Q: Which surface of the target, a DUF7723 family protein from Treponema, does this 72-residue minibinder cover?

The target sequence: MPQNEIEKIAAEAKFIIAGYSFSLNEENQIRVLNLENPTEAAVLTKDGDLLETTMDDAKLALVQSYYLKNKEFIEE

The starting binder: GPPRYLNEEERREFAADSLESFRSMSGRLRRRAKRIIARQFRERLGEDGAEYERRLLAGDDEEIIAILEALA

Backbone model:
């Protein structure tokens, strides 16, 4: 993934936790990207359920827990 | 409903997570992340939030690390 695309995703993030950006895609789902290693990505529902991922199970569980702790700061 | 702000333990954890984020990145990516992290501080630390946002946005990298380490 090109560096300028990573920078754009970071700039559009709703929050960044532990090096992961959490942003909304065009379908109002949660795009998760490891900013240091952008081959690690996920797409979650607004409720934090998995739609797509390149992460292993342990990393995904961690990322889902980060999202759930922080999702209240997205809600409006 | 009224906004919720982080308690003392949550602030330490959030500062530690932010420090990990900041240290893991460099260059333009770090500058972009800095802006998001600073906004998160404004949104989450209640009366203290605006001052932390100001300090984080104004600081160089070493100052930012020091601020986050002190909070963590």
């Amino acid at each position: 993934m090109p560096q300028n695309e990573i920078e754009k995703i970071a700039a559009e993030a709703k929050f960044i936790i532990a090096g992961y950006s959490f942003s909304l895609n065009e379908e109002n789902q949660i795009r998760v990207l490891n900013l240091e290693n952008p081959t690690e990505a996920a797409v979650l529902t607004k409720d934090g359920d998995l739609l797509e991922t390149t992460m292993d199970d342990a990393k995904l569980a961690l990322v889902q827990s980060y999202y759930l702790k922080n999702k209240e700061f997205i809600e409006e | 409903g009224p906004p919720r702000y982080l308690n003392e333990e949550e602030r330490r954890e959030f500062a530690a997570d932010s420090l990990e984020s900041f240290r893991s990145m460099s260059g333009r990516l770090r500058r972009r992340a800095k802006r998001i992290i600073a906004r998160q501080f404004r949104e989450r630390l209640g009366e203290d939030g605006a001052e932390y946002e100001r300090r984080l946005l104004a600081g160089d990298d070493e100052e930012i690390i020091a601020i986050l380490e002190a909070l963590a």

A: It covers the target's strand from K14 to I17, the adjoining loop at A18 and G19, and another loop around L35. Helical patches complete the site, one including I6 and E7, the other running from K69 to F73. The binder meets it mainly with its first two helices. All structures and outcomes here are computed, and no experiment supports these judgments of interface quality.

Q: Calling the best design so far the parent, how does the binder candidate E20->D/R44->Y compare with it?

A: Binder E20, in helix 1, rests on target A18. Binder R44, in helix 2, hydrogen-bonds to target N70 and lies against F73. The candidate scores far below the parent and has no reliably predicted pose. Losing arginine's reach and hydrogen bond may matter, but either mutation could be responsible.

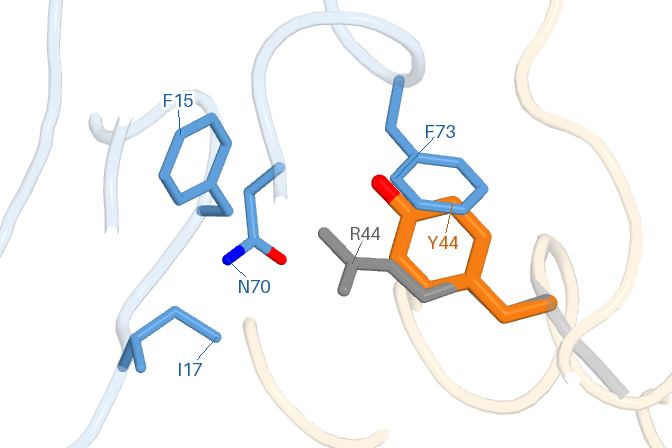
R44->Y is shown with the variant overlaid on the parent's pose, the old side chain gray, the new one orange, and target F15, I17, N70 and F73 blue. Here and below, any dashes link polar atoms that lie close in one sampled model; the discussion ignores those that don't recur across predictions.

Q: What does E43->Q do?

A: Binder E43, in helix 2, makes no lasting contact with the target. The candidate is superior by the score and becomes the parent. Glutamine makes no lasting contact either, so the contacts leave the gain unexplained.

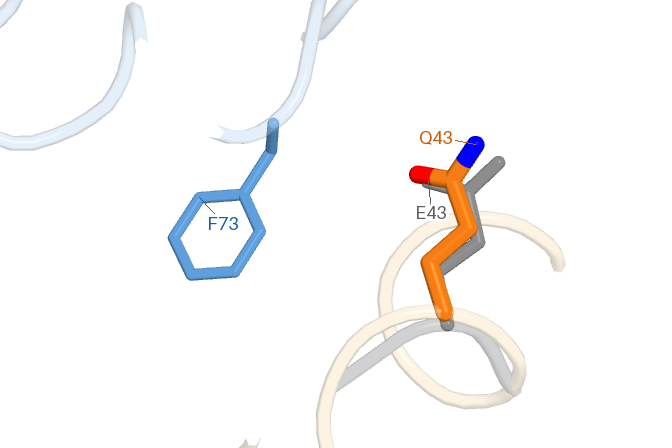
E43->Q is shown with target F73.

Q: And R44->I?

A: This replaces the arginine that engages target N70 and F73. It scores far below the parent, and the complex cannot be modelled with confidence. Isoleucine is hydrophobic, but its short side chain cannot hydrogen-bond, which suggests that this site needs length and a polar tip.

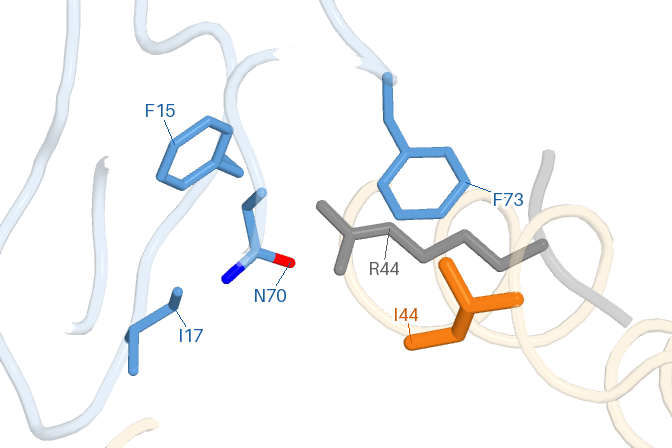
R44->I is shown with target F15, I17, N70 and F73.

Q: How about R4->N/D17->G?

A: The binder's loop residue R4 forms a salt bridge with target E72. Its D17, in helix 1, touches target I17 and shares a backbone hydrogen bond with A18. By the score this pair is far inferior, and its placement is uncertain. Asparagine gives up the charge and glycine may loosen the helix, though the effects cannot be separated.

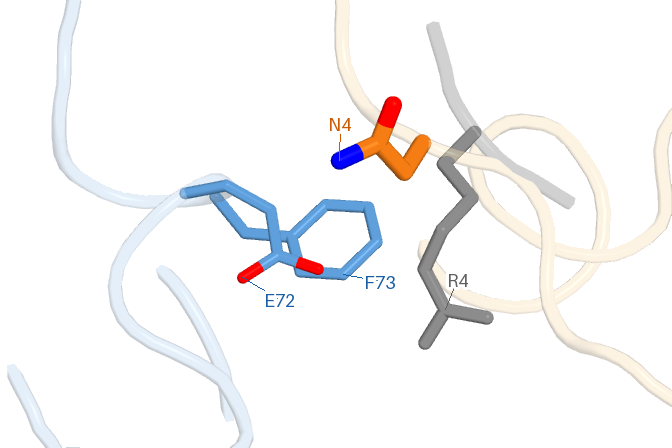
R4->N is shown with target E72 and F73.

Q: What happens with F14->M/S24->A?

A: Both sit in binder helix 1, F14 against target I17 and S24 against target E36. The candidate scores far below the parent. No trustworthy pose emerges. Losing the aromatic cover over target I17 is one plausible cause, but the serine mutation may contribute.

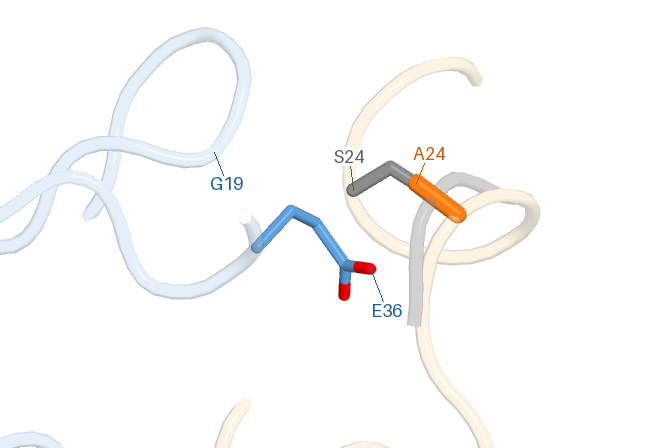
S24->A is shown with target G19 and E36.

Q: And M25->L/R44->I?

A: Binder M25, in the loop between the helices, leans on target L35, while binder R44 meets target N70 and F73. The result is far inferior by the score, with no dependable pose. Since R44->I does that alone, this says little about leucine.

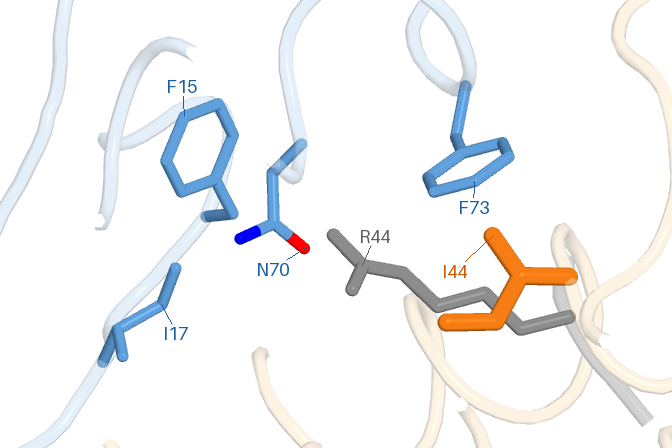
R44->I is drawn beside target F15, I17, N70 and F73.

Q: What about M25->L/I36->V?

A: Binder M25 touches target L35, and binder I36, in helix 2, touches target A11, F15 and I16. This candidate scores above the parent, and both mutations carry forward. The leucine reaches target L35 and E36, while the valine keeps F15 and I16. Broader loop packing or an easier fit against the strand could explain the gain, but neither mutation is tested alone.

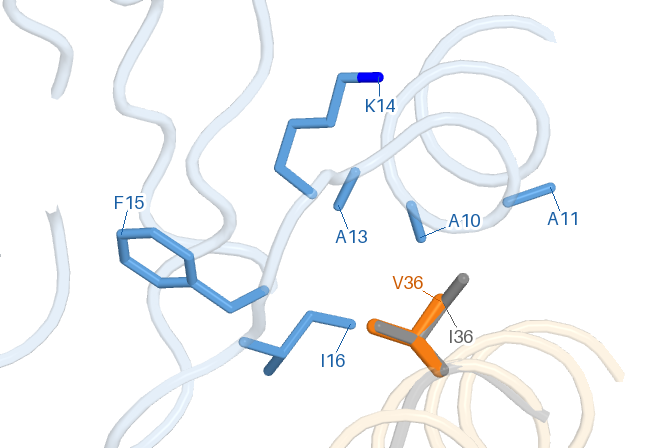
I36->V is shown with target A10, A11 and A13 through I16.

Q: How does L25->V/A33->S fare?

A: Binder L25 lies against target L35 and E36, and binder A33, in helix 2, just grazes target I16. The pair scores far below the parent. Valine retains only target L35, and serine brushes I16 and L35. Elsewhere, binder S24 picks up target E36, and binder R4 loses its packing against target E72. Valine may be too short, or serine's hydroxyl may suit its hydrophobic neighbours poorly.

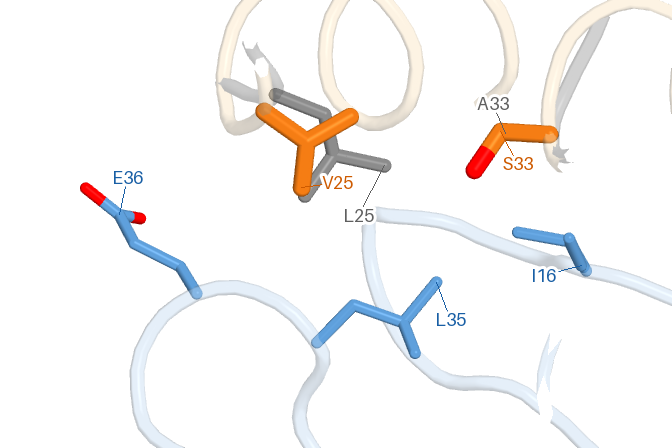
L25->V/A33->S is shown with target I16, L35 and E36.

Q: What comes of R32->W?

A: Binder R32, in helix 2, lies across target E7 and A11. Tryptophan is far inferior by the score. It touches the same residues, so the contacts offer no explanation, though a bulky, rigid ring may fit awkwardly against this target helix.

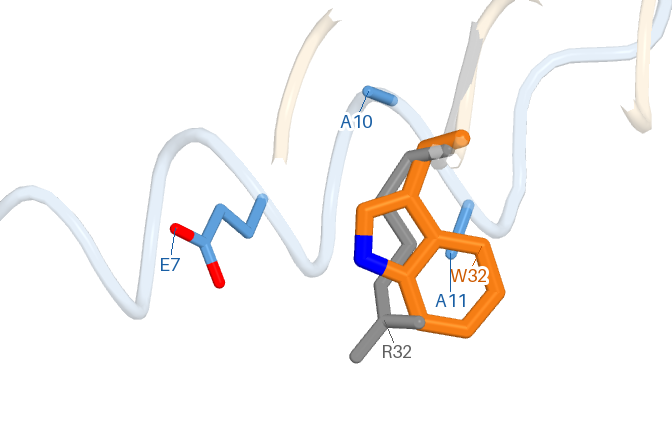
R32->W is shown with target E7, A10 and A11.

Q: And V36->F?

A: Binder V36 nestles against target F15 and I16. The candidate scores far below the parent, and the prediction settles on no clear binding mode. Both isoleucine and valine fit here, so phenylalanine probably exceeds the available space.

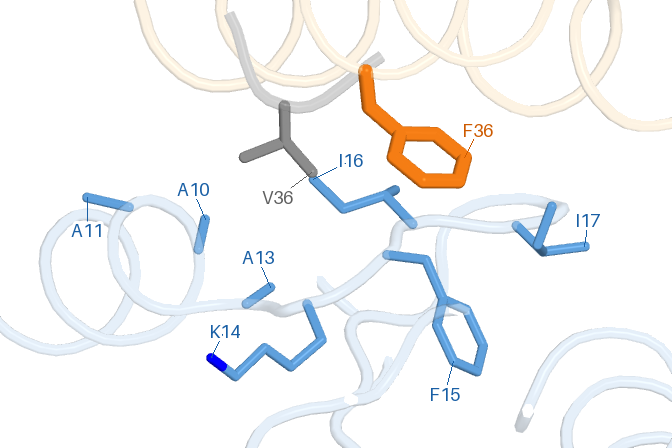
V36->F is shown with target A10, A11 and A13 through I17.

Q: What does E20->M/R32->V give?

A: Binder E20 contacts target A18, and binder R32 contacts target E7 and A11. Scoring above the parent, this candidate takes its place. Methionine stays on target A18, and valine sits on A10 and A11. Both mutations put a nonpolar side chain against alanine, plausibly avoiding the cost of partly burying a charge. Their separate contributions are unknown.

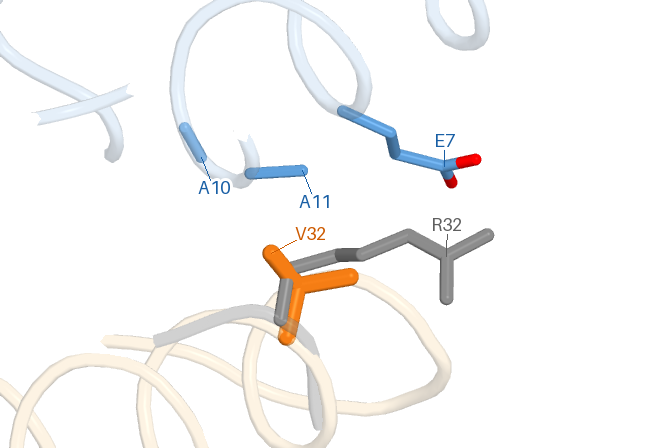
R32->V is shown with target E7, A10 and A11.

Q: How about S21->D/R28->V?

A: Binder S21, in helix 1, hydrogen-bonds to the target backbone at A18 and G19. Binder R28, in helix 2, forms a salt bridge with target E7. The score puts this pair far below the parent, and no pose is convincing. Aspartate lacks serine's hydrogen-bond donor and valine cannot pair with a charge, so either loss might be the cause.

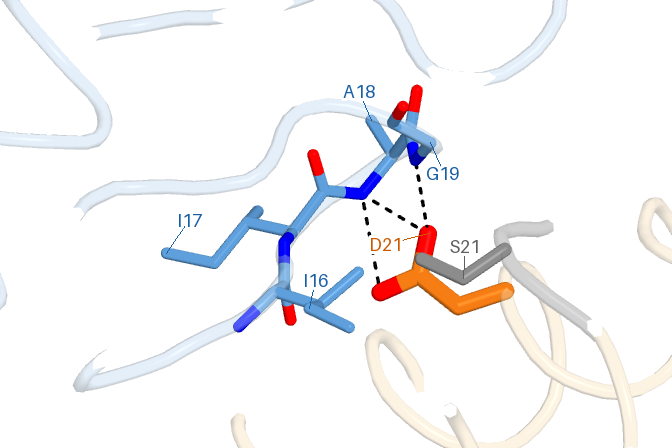
S21->D is shown with target I16, I17, A18 and G19.

Q: What happens with R4->F/Q40->F?

A: Binder R4 pairs with target E72. Binder Q40, in helix 2, rests on target F15 and hydrogen-bonds to the backbone of I16. The candidate is far inferior by the score. Binder F4 only skims target E72 and F73, while binder F40 contacts target F15, N70 and F73. Binder D17 and Q43 gain packing against target A18 and F73 respectively, but binder L6 leaves target F73 and binder F14 leaves target I17. The new packing apparently cannot replace the lost contacts, including the salt bridge and hydrogen bond.

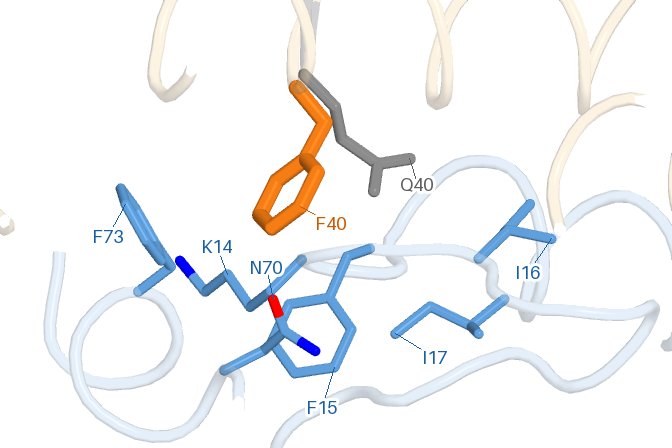
Q40->F is shown with target K14 through I17, N70 and F73.

Q: And R39->Y?

A: From helix 2, binder R39 hydrogen-bonds to the target backbone at A13 and K14. Tyrosine scores below the parent. It makes only glancing contact with target E75, and the missing backbone bonds probably account for the drop.

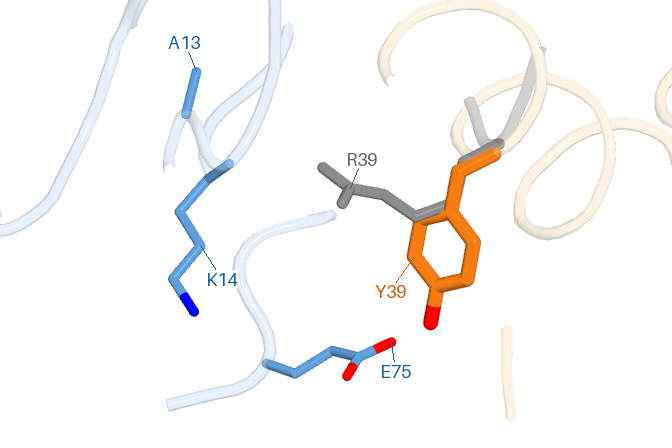
R39->Y is shown with target A13, K14 and E75.

Q: What about Q40->L?

A: This is the glutamine that lies on target F15 and bonds to the backbone of I16. By the score, leucine is far inferior. It keeps the packing but loses the bond. Binder F14 also comes off target I17, and binder D17 loses its backbone bond to target A18. Together with the phenylalanine candidate, this suggests that the amide helps align the binder along the strand.

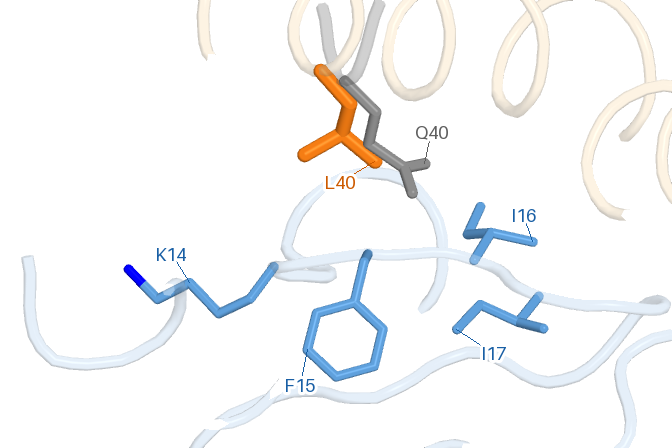
Q40->L is shown with target K14, F15, I16 and I17.

Q: How does D17->E fare?

A: Binder D17 touches target I17 and bonds to A18, backbone to backbone. The candidate scores above the parent and replaces it. Glutamate preserves both contacts and adds a salt bridge with target K69, probably because its extra methylene brings the charge within reach.

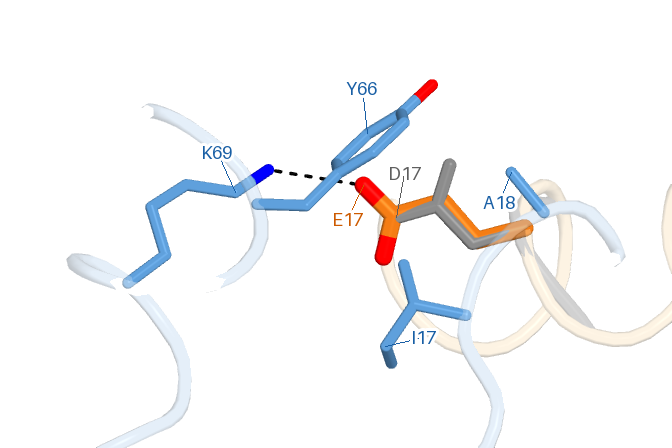
D17->E is shown with target I17, A18, Y66 and K69.

Q: Which design is best overall?

A: The one carrying D17->E/E20->M/M25->L/R32->V/I36->V/E43->Q. It scores far above the starting binder, and its interface is predicted with confidence.

Its sequence: GPPRYLNEEERREFAAESLMSFRSLSGRLRRVAKRVIARQFRQRLGEDGAEYERRLLAGDDEEIIAILEALA

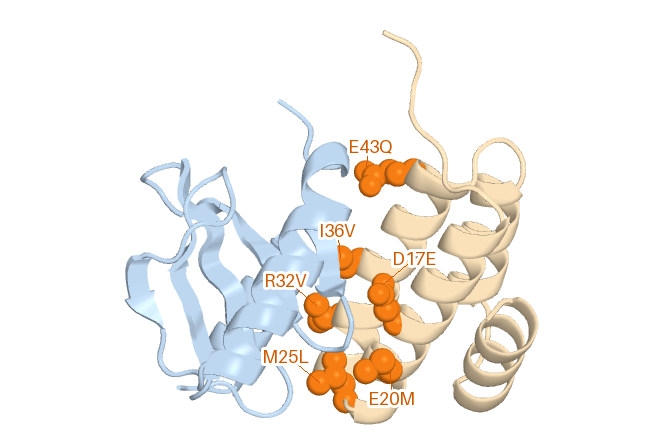
The whole final complex is shown with the target pale blue, the binder pale orange, and side chains that differ from the start as orange spheres.

Q: What does this target want from a binder?

A: The predictions favor hydrogen bonds to the backbone in and around its strand, supplied by binder S21, R39 and Q40 and the backbone of position 17. Around these, they favor long charged side chains: binder R4 for target E72, binder E13 and E17 for target K69, binder R28 for target E7, and binder R44 for target N70 and F73.

For packing, they favor keeping binder F14 on target I17 and binder L29 on target I6, E7 and L35. The best design also has methionine at binder position 20, leucine at 25 and compact valines at 32 and 36, although those gains come in pairs. The predictions argue against large aromatic rings at 32 or 36, and against trading the hydrogen-bonding side chains at 39, 40 or 44 for hydrophobic or aromatic ones.